The target was the PH domain of human pleckstrin homology domain-containing family B member 1.

Target sequence: ALVRGGWLWRQSSILRRWKRNWFALWLDGTLGYYHDETAQDEEDRVLIHFNVRDIKIGPECHDVQPPEGRSRDGLLTVNLREGGRLHLCAETKDDALAWKTALLEANS

Starting antibody Fv, numbered sequentially along each chain: VH: EVQLVQSGAEVKKPGSSVKVSCKASGGNFKRYIISWVRQAPGQGLEWMGGINLDEGGANYAQKFQGRVTITADESTSTAYMELSSLRSEDTAVYYCARLRIGPNSVRSWGQGTLVTVSS VL: NFMLTQPHSVSESPGKTVTISCTRSSGHIAVNYIYWYQQRPGSAPTTVIYRDNKRPSGVPDRFSGSIDSSSNSASLTISGLKTEDEADYYCQSIALFFLLEVFGGGTKLTVL

The predicted pose of the binder on its target:
Amino acid sequence: ALVRGGWLWRQSSILRRWKRNWFALWLDGTLGYYHDETAQDEEDRVLIHFNVRDIKIGPECHDVQPPEGRSRDGLLTVNLREGGRLHLCAETKDDALAWKTALLEANS
Amino acid sequence: EVQLVQSGAEVKKPGSSVKVSCKASGGNFKRYIISWVRQAPGQGLEWMGGINLDEGGANYAQKFQGRVTITADESTSTAYMELSSLRSEDTAVYYCARLRIGPNSVRSWGQGTLVTVSS
Amino acid sequence: NFMLTQPHSVSESPGKTVTISCTRSSGHIAVNYIYWYQQRPGSAPTTVIYRDNKRPSGVPDRFSGSIDSSSNSASLTISGLKTEDEADYYCQSIALFFLLEVFGGGTKLTVL
């Protein structure tokens, strides 16, 4: 079952390019990203359940710049316990906060 | 159906470089991740690195960082792996393998390329 | 950095069921998708399971994959074992988000 879904900017891990994907946080604690909101074309997934070290939003995010034309307020960085970072950007600060809340709850 | 055809076997001297090619036919090359995997005689599969053609970036296993370069030519649907400073322990069969980004992400494998490093 | 550990070899009689384990040394097995490959001597690997438990077209439904969080492992199960199933089998964890891949050490399956 879907806990939260929405479009987010995602920074690629190698070239640090911003791309848009539909993200879906599922009740089992996985975060998948898809080509579009039908959630039929899953590109990849990430385990969130018991796997989040911390989440930074907005001005707390460092070593990252938002997508061109976007505010730093929408930035969201998920640091995973097993290593790796997800640099995301929401449309608004409120959206970033909502995502942070959902991800932290799925972590527990 | 995607087929991956690799370049032919090579015999190299220590200290030299080898560049193996991997041509994909069928499907949408831009939507692939091409990985390079080697297998020394009698040994298991070892990931060397890969390239995400959709996002344009390559990443490498730490063991090979600095010696391996993975590139692609979209116009010919061909990926390349270049391994430098060859040593005898680099003797192996080198495979390319492809994942399609999105649904039906089954990995397809090339036929393998034997690289022999001897003095 | 983690390793995927497989038994070196397994054997079983035709018609029986065999399970090959793939245990992750650190972090959660479910973090990334697991793939399984079959490799016959002298041949390139072929995919028998992708994304934990899905079968490519042409792979018999007697091949199945599963994830067990409690033992932190993945498993390949082959039922109705046939002599042509004799091969090496590799598990692999693929983190597409980070473009990182890890292979298990491989398991030689002998069909007696």
């Amino acid at each position: 079952a879907l806990v939260r879904g929405g479009w987010l900017w995602r920074q690629s891990s190698i070239l640090r390019r911003w791309k848009r994907n539909w993200f879906a946080l599922w009740l089992d604690g996985t975060l998948g990203y898809y080509h579009d909101e039908t959630a039929q074309d899953e590109e990849d997934r990430v385990l969130i359940h018991f796997n989040v070290r911390d989440i930074k939003i907005g001005p707390e995010c460092h070593d990252v710049q938002p997508p061109e034309g976007r505010s730093r307020d929408g930035l969201l960085t998920v640091n995973l316990r097993e290593g790796g970072r997800l640099h995301l950007c929401a449309e608004t600060k409120d959206d970033a906060l909502a995502w942070k809340t959902a991800l932290l709850e799925a972590n527990s | 159906e995607v087929q991956l055809v690799q370049s032919g076997a090579e015999v190299k001297k220590p200290g030299s470089s080898v560049k193996v090619s991997c041509k994909a036919s069928g499907g949408n090359f831009k939507r692939y991740i091409i990985s390079w995997v080697r297998q020394a005689p009698g040994q298991g599969l070892e990931w060397m690195g890969g390239i995400n053609l959709d996002e344009g970036g390559a990443n490498y296993a730490q063991k090979f960082q600095g010696r391996v370069t993975i590139t692609a030519d979209e116009s010919t649907s061909t990926a390349y792996m270049e391994l430098s400073s060859l040593r005898s322990e680099d003797t192996a069969v080198y495979y390319c393998a492809r994942l399609r980004i999105g649904p039906n992400s089954v990995r397809s494998w090339g036929q393998g390329t034997l690289v022999t490093v001897s003095s | 950095n983690f390793m995927l550990t497989q038994p070196h070899s397994v054997s079983e009689s035709p018609g029986k069921t065999v399970t090959i384990s793939c245990t992750r040394s650190s972090g959660h097995i479910a973090v990334n998708y697991i793939y399984w490959y079959q490799q016959r001597p002298g041949s390139a690997p072929t995919t028998v399971i992708y994304r934990d438990n899905k079968r490519p077209s042409g792979v018999p439904d007697r091949f199945s994959g599963s994830i067990d969080s409690s033992s932190n492992s993945a498993s390949l199960t082959i039922s109705g074992l046939k002599t042509e199933d004799e091969a090496d089998y590799y598990c692999q964890s693929i983190a597409l988000f980070f473009l990182l891949e890890v292979f298990g050490g491989g398991t030689k399956l002998t069909v007696l």

All structures and binding outcomes here were computational predictions, not measurements.

With tryptophan in place of VL Ala30 and valine in place of VL Phe97, the first mutant ended up a far weaker predicted binder than the starting design. Ala30 had made a backbone hydrogen bond to target Arg45, while Phe97 had rested against target Arg10, Tyr33 and Leu86. The mutant could not be placed reliably, and neither replacement could be blamed alone.

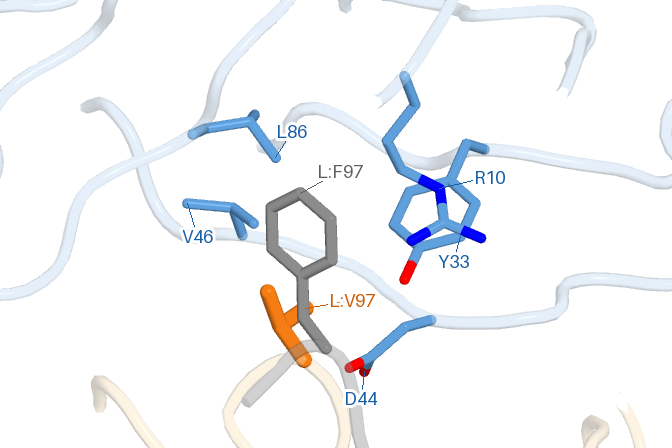
Valine (orange) in place of VL Phe97 (gray), with target Arg10, Tyr33 and Leu86 (blue). Here and below, any dashes link polar atoms that lie close in one sampled model; a bond that most other predictions lack is treated as absent in the text.

With glutamine in place of VH Gly57 and glycine in place of VH Asn59, predicted affinity decreased sharply from the start. Asn59 had leaned on target Ile14, and Gly57 had grazed target Ile14 and Leu15. Lost packing or crowding may have contributed, but no dependable complex emerged to show it.

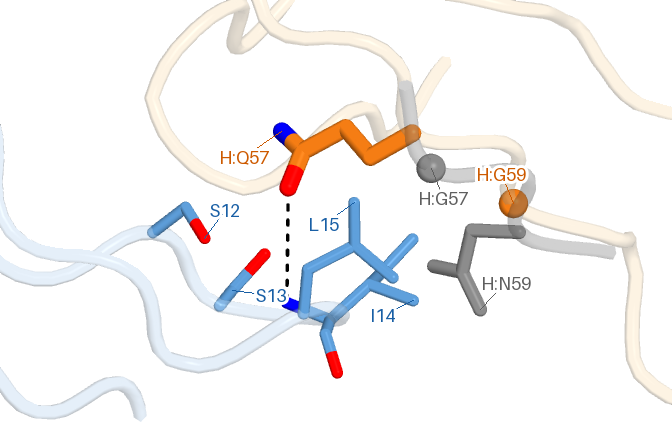
Glutamine and glycine in place of VH Gly57 and Asn59, near target Ile14 and Leu15.

With histidine in place of VH Glu55 and methionine in place of VL Phe97, the modelled interaction was strongly disfavoured. Glu55 had formed a salt bridge with target Arg10, which Phe97 also touched. Both the acid and the phenyl ring were now gone, and the new binding geometry was uncertain.

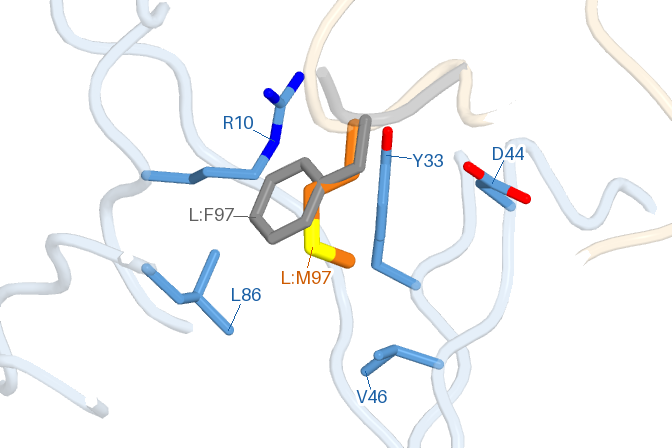
Methionine in place of VL Phe97, near target Arg10, Tyr33 and Leu86.

Relative to the start, valine in place of VH Gly56 and threonine in place of VL Phe98 made a much poorer predicted binder. Gly56 had lain beside target Leu15, and Phe98 had covered target Leu80 and Gly84. Small, polar threonine presumably covered that patch less well, although no trustworthy structure was obtained.

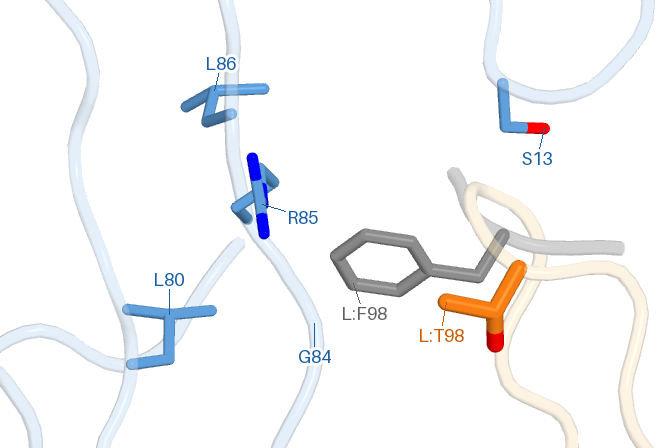
Threonine in place of VL Phe98, near target Leu80, Gly84 and Arg85.

Given threonine in place of VH Ile101 and glycine in place of VL Ala30, the antibody ended up a far weaker predicted binder. The original residues had contacted target Glu43 and Arg45, respectively. Reduced packing or a more flexible CDR-L1 were possible causes, but the mutant's placement was unresolved.

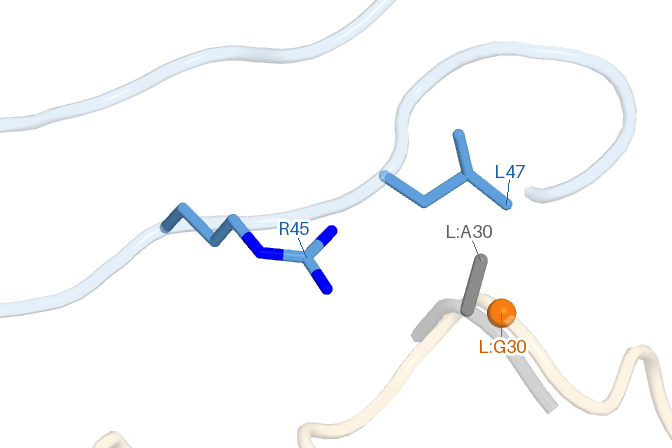
Glycine in place of VL Ala30, near target Arg45 and Leu47.

With isoleucine in place of VL His28, computed affinity fell steeply, leaving the start as the best design so far. His28 had packed against target Leu47 and made a backbone hydrogen bond to target Glu82. A branched aliphatic side chain apparently could not substitute for the flat, polar ring, though no reliable model showed why.

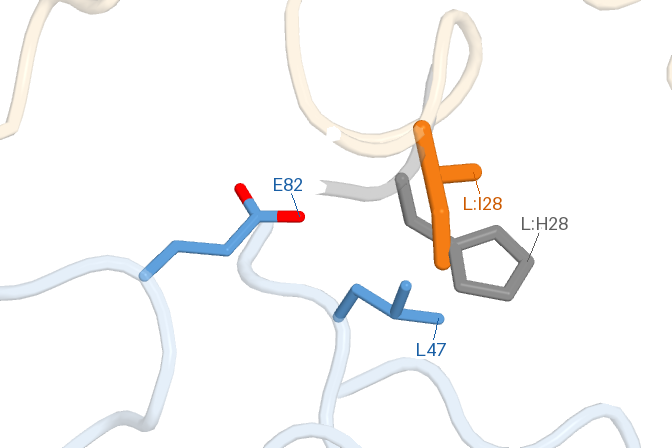
Isoleucine in place of VL His28, near target Leu47 and Glu82.

With leucine in place of VL Phe97, the predicted interaction was strongly favoured, and the replacement was kept. Leucine preserved the backbone hydrogen bonds to target Ser13 and Asp44 and the packing against target Tyr33 and Leu86, but no longer touched target Arg10. VL His28 and Val31 shifted from target Leu47 to Phe50, and VL Asp52 lost its salt bridge to target Arg45. The smaller hydrophobic side chain may have let the light chain seat more comfortably.

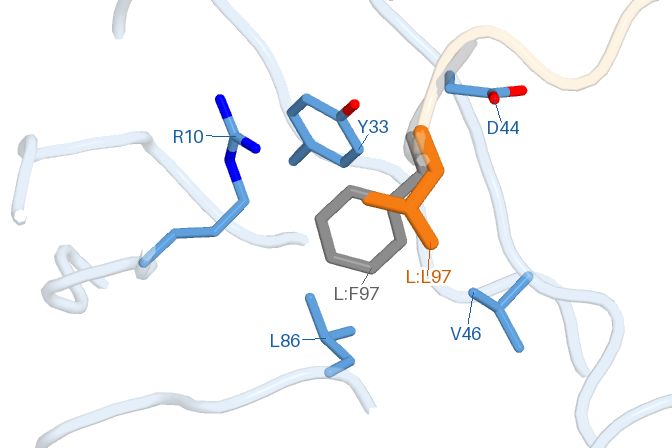
Leucine in place of VL Phe97, near target Tyr33, Asp44 and Leu86.

Relative to the best design so far, lysine in place of VH Pro103 and serine in place of VL Ala95 made a better predicted binder, and both were carried forward. Position 103 exchanged packing against target Asp41 for a backbone hydrogen bond, plausibly because lysine has the amide hydrogen that proline lacks. Serine, like alanine, only brushed target Asp44, but its contribution could not be separated.

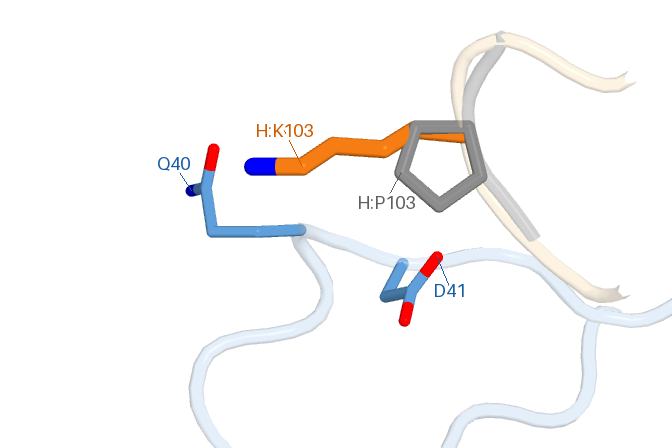
Lysine in place of VH Pro103, near target Gln40 and Asp41.

Given asparagine in place of VH Lys103 and isoleucine in place of VL Leu96, the antibody ended up a stronger predicted binder, and both were retained. Asparagine kept the bond to target Asp41 and added one to the backbone of target Gln40, a suitable partner for a short amide. Isoleucine reproduced leucine's contacts with target Asp44. Elsewhere, VH Arg31 lost a salt bridge with target Glu43 and gained packing against target His35. Either replacement could have supplied the gain.

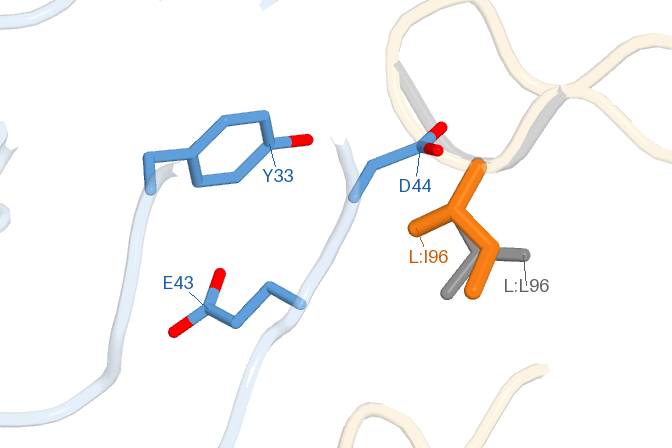
Isoleucine in place of VL Leu96, near target Tyr33, Glu43 and Asp44.

With glutamine in place of VH Glu55 and arginine in place of VH Gly102, predicted affinity decreased, and the pair was dropped. Glutamine still lay against target Ser12 and Lys19 but forfeited salt bridges to target Arg10 and Lys19. Where glycine had made little contact, arginine engaged target His35 and Asp41, while VH Arg31 and Arg100 lost their bridges to that aspartate. The new arginine may therefore have merely displaced existing partners.

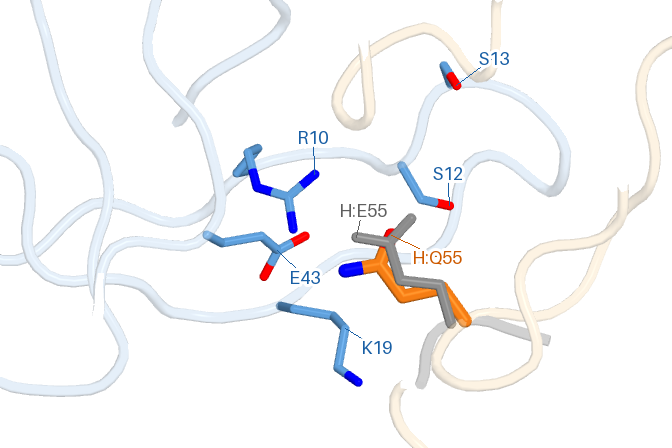
Glutamine in place of VH Glu55, near target Arg10, Ser12 and Lys19.

With tyrosine in place of VL Val31, the modelled interaction was essentially unaffected, and valine stayed. Tyrosine kept the backbone bond to target Arg45, hydrogen-bonded to target Asn51 and reached target Leu47 and Glu82. Packing against target Phe50 disappeared, as did a hydrogen bond from VL Tyr33 to target Arg45, so gains and losses seemed to cancel.

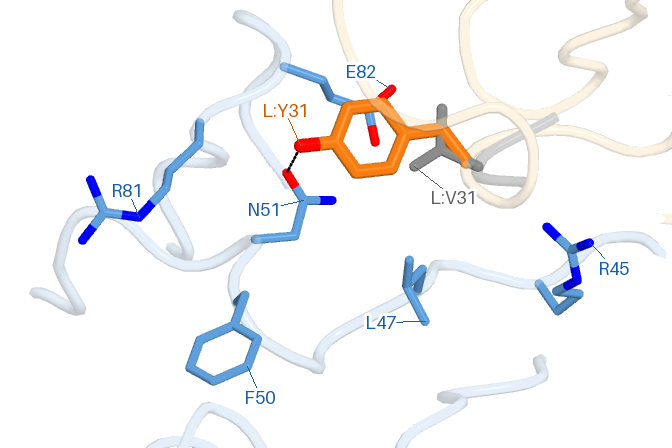
Tyrosine in place of VL Val31, near target Leu47, Phe50, Asn51 and Glu82.

Against the best design so far, glutamine in place of VH Glu55 and lysine in place of VL Ser95 made a poorer predicted binder, which was set aside. Lysine gained a salt bridge to target Asp44 and a bond to the backbone of target Arg45, but VL Val31 and Tyr33 lost their hydrogen bonds to that arginine. Both glutamine mutants gave up the bridges to target Arg10 and Lys19, suggesting that the charge mattered, although neither isolated it.

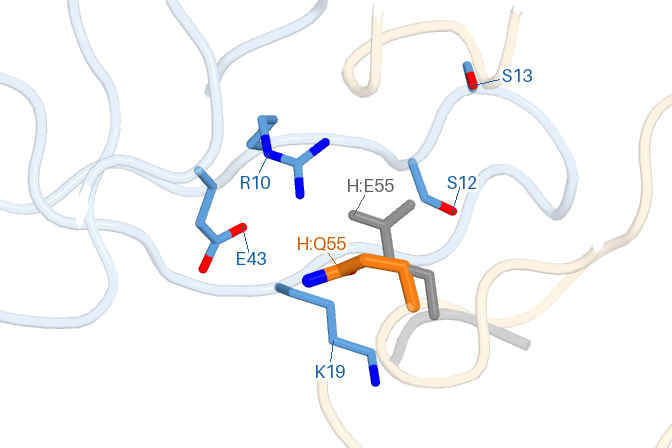
Glutamine in place of VH Glu55, near target Arg10, Lys19 and Glu43.

Given valine in place of VH Ile101, the antibody was predicted to bind much like the best design so far, which kept isoleucine. Both side chains rested against target Glu43, so the extra carbon appeared dispensable.

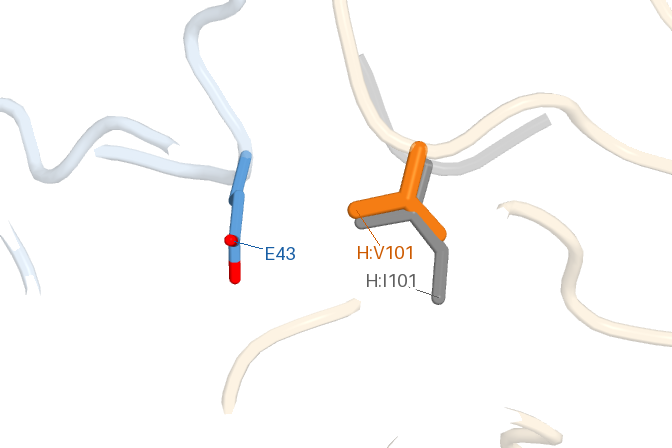
Valine in place of VH Ile101, near target Glu43.

With alanine in place of VH Gly57, computed affinity roughly matched the best design so far, and glycine remained. The methyl group packed against target Ile14 and Leu15, a gain perhaps offset by the loss of the salt bridge between VH Asp54 and target Lys19.

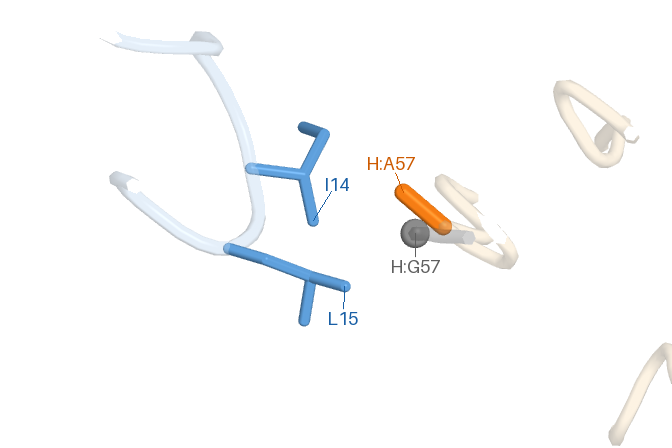
Alanine in place of VH Gly57, near target Ile14 and Leu15.

With proline in place of VH Gly57 and lysine in place of VL Arg51, the predicted interaction was strongly disfavoured, and neither was adopted. Proline packed as alanine had, and the same salt bridge was lost. Lysine retained the charge pair with target Glu42 but lacked arginine's hydrogen bonds to the backbone of target Glu42 and Glu43. That loss, proline's rigidity or both could have been responsible.

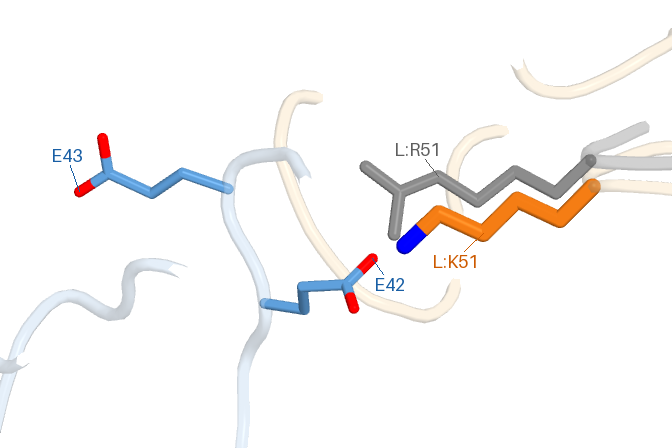
Lysine in place of VL Arg51, near target Glu42 and Glu43.

Relative to the best design so far, tryptophan in place of VH Asn59 and histidine in place of VH Asn103 made a much poorer predicted binder, which was rejected. Tryptophan still touched target Ile14, while histidine exchanged the bond to target Gln40 for another to target Asp41. Salt bridges from VH Glu55 to target Lys19 and from VH Arg100 to target Asp41 vanished, hinting that added bulk disturbed neighbouring contacts.

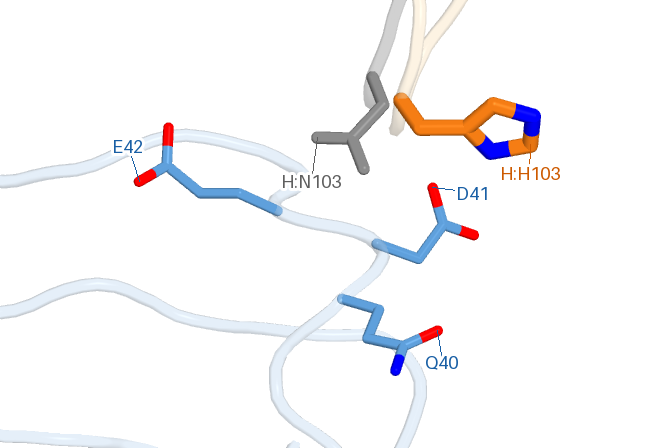
Histidine in place of VH Asn103, near target Gln40, Asp41 and Glu42.

The best design overall carried VH Asn103 and VL Ser95, Ile96 and Leu97, and was predicted to bind far better than the start, through a confidently modelled interface.

Final design: VH: EVQLVQSGAEVKKPGSSVKVSCKASGGNFKRYIISWVRQAPGQGLEWMGGINLDEGGANYAQKFQGRVTITADESTSTAYMELSSLRSEDTAVYYCARLRIGNNSVRSWGQGTLVTVSS VL: NFMLTQPHSVSESPGKTVTISCTRSSGHIAVNYIYWYQQRPGSAPTTVIYRDNKRPSGVPDRFSGSIDSSSNSASLTISGLKTEDEADYYCQSISILFLLEVFGGGTKLTVL

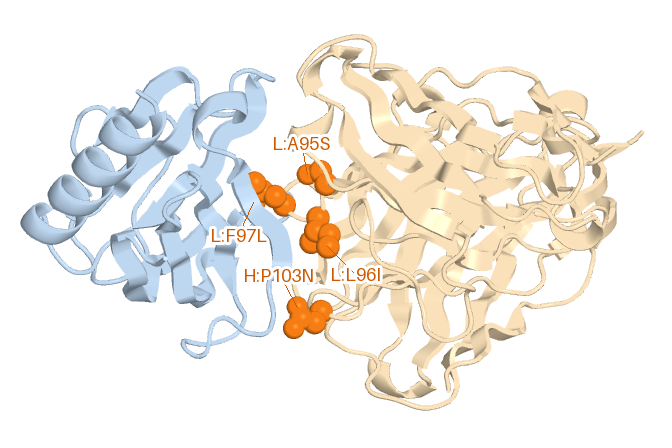
The final complex, with the target pale blue, the binder pale orange and side chains differing from the start as orange spheres.

The predictions favoured a hydrophobic CDR-L3, with VL Ile96 and Leu97 hydrogen-bonded through the backbone to target Asp44, VL Leu97 against target Tyr33, and VL Phe98 over target Leu80 and Gly84. Leucine at VL 97 was the only gain traced to a single replacement. Around this core they favoured matched polar groups: an acid at VH 55 for target Arg10 and Lys19, arginine at VL 51 for target Glu42, and a short amide at VH 103 for the backbone of target Gln40. Histidine was much preferred to isoleucine at VL 28, while tyrosine at VL 31, valine at VH 101 and alanine at VH 57 were tolerated without benefit. On the less certain evidence of paired replacements, the predictions argued against neutralising VH Glu55, shrinking VL Phe98, putting glycine or tryptophan at VL 30 or VH 59, and adding positive charges whose new contacts came at the expense of existing ones.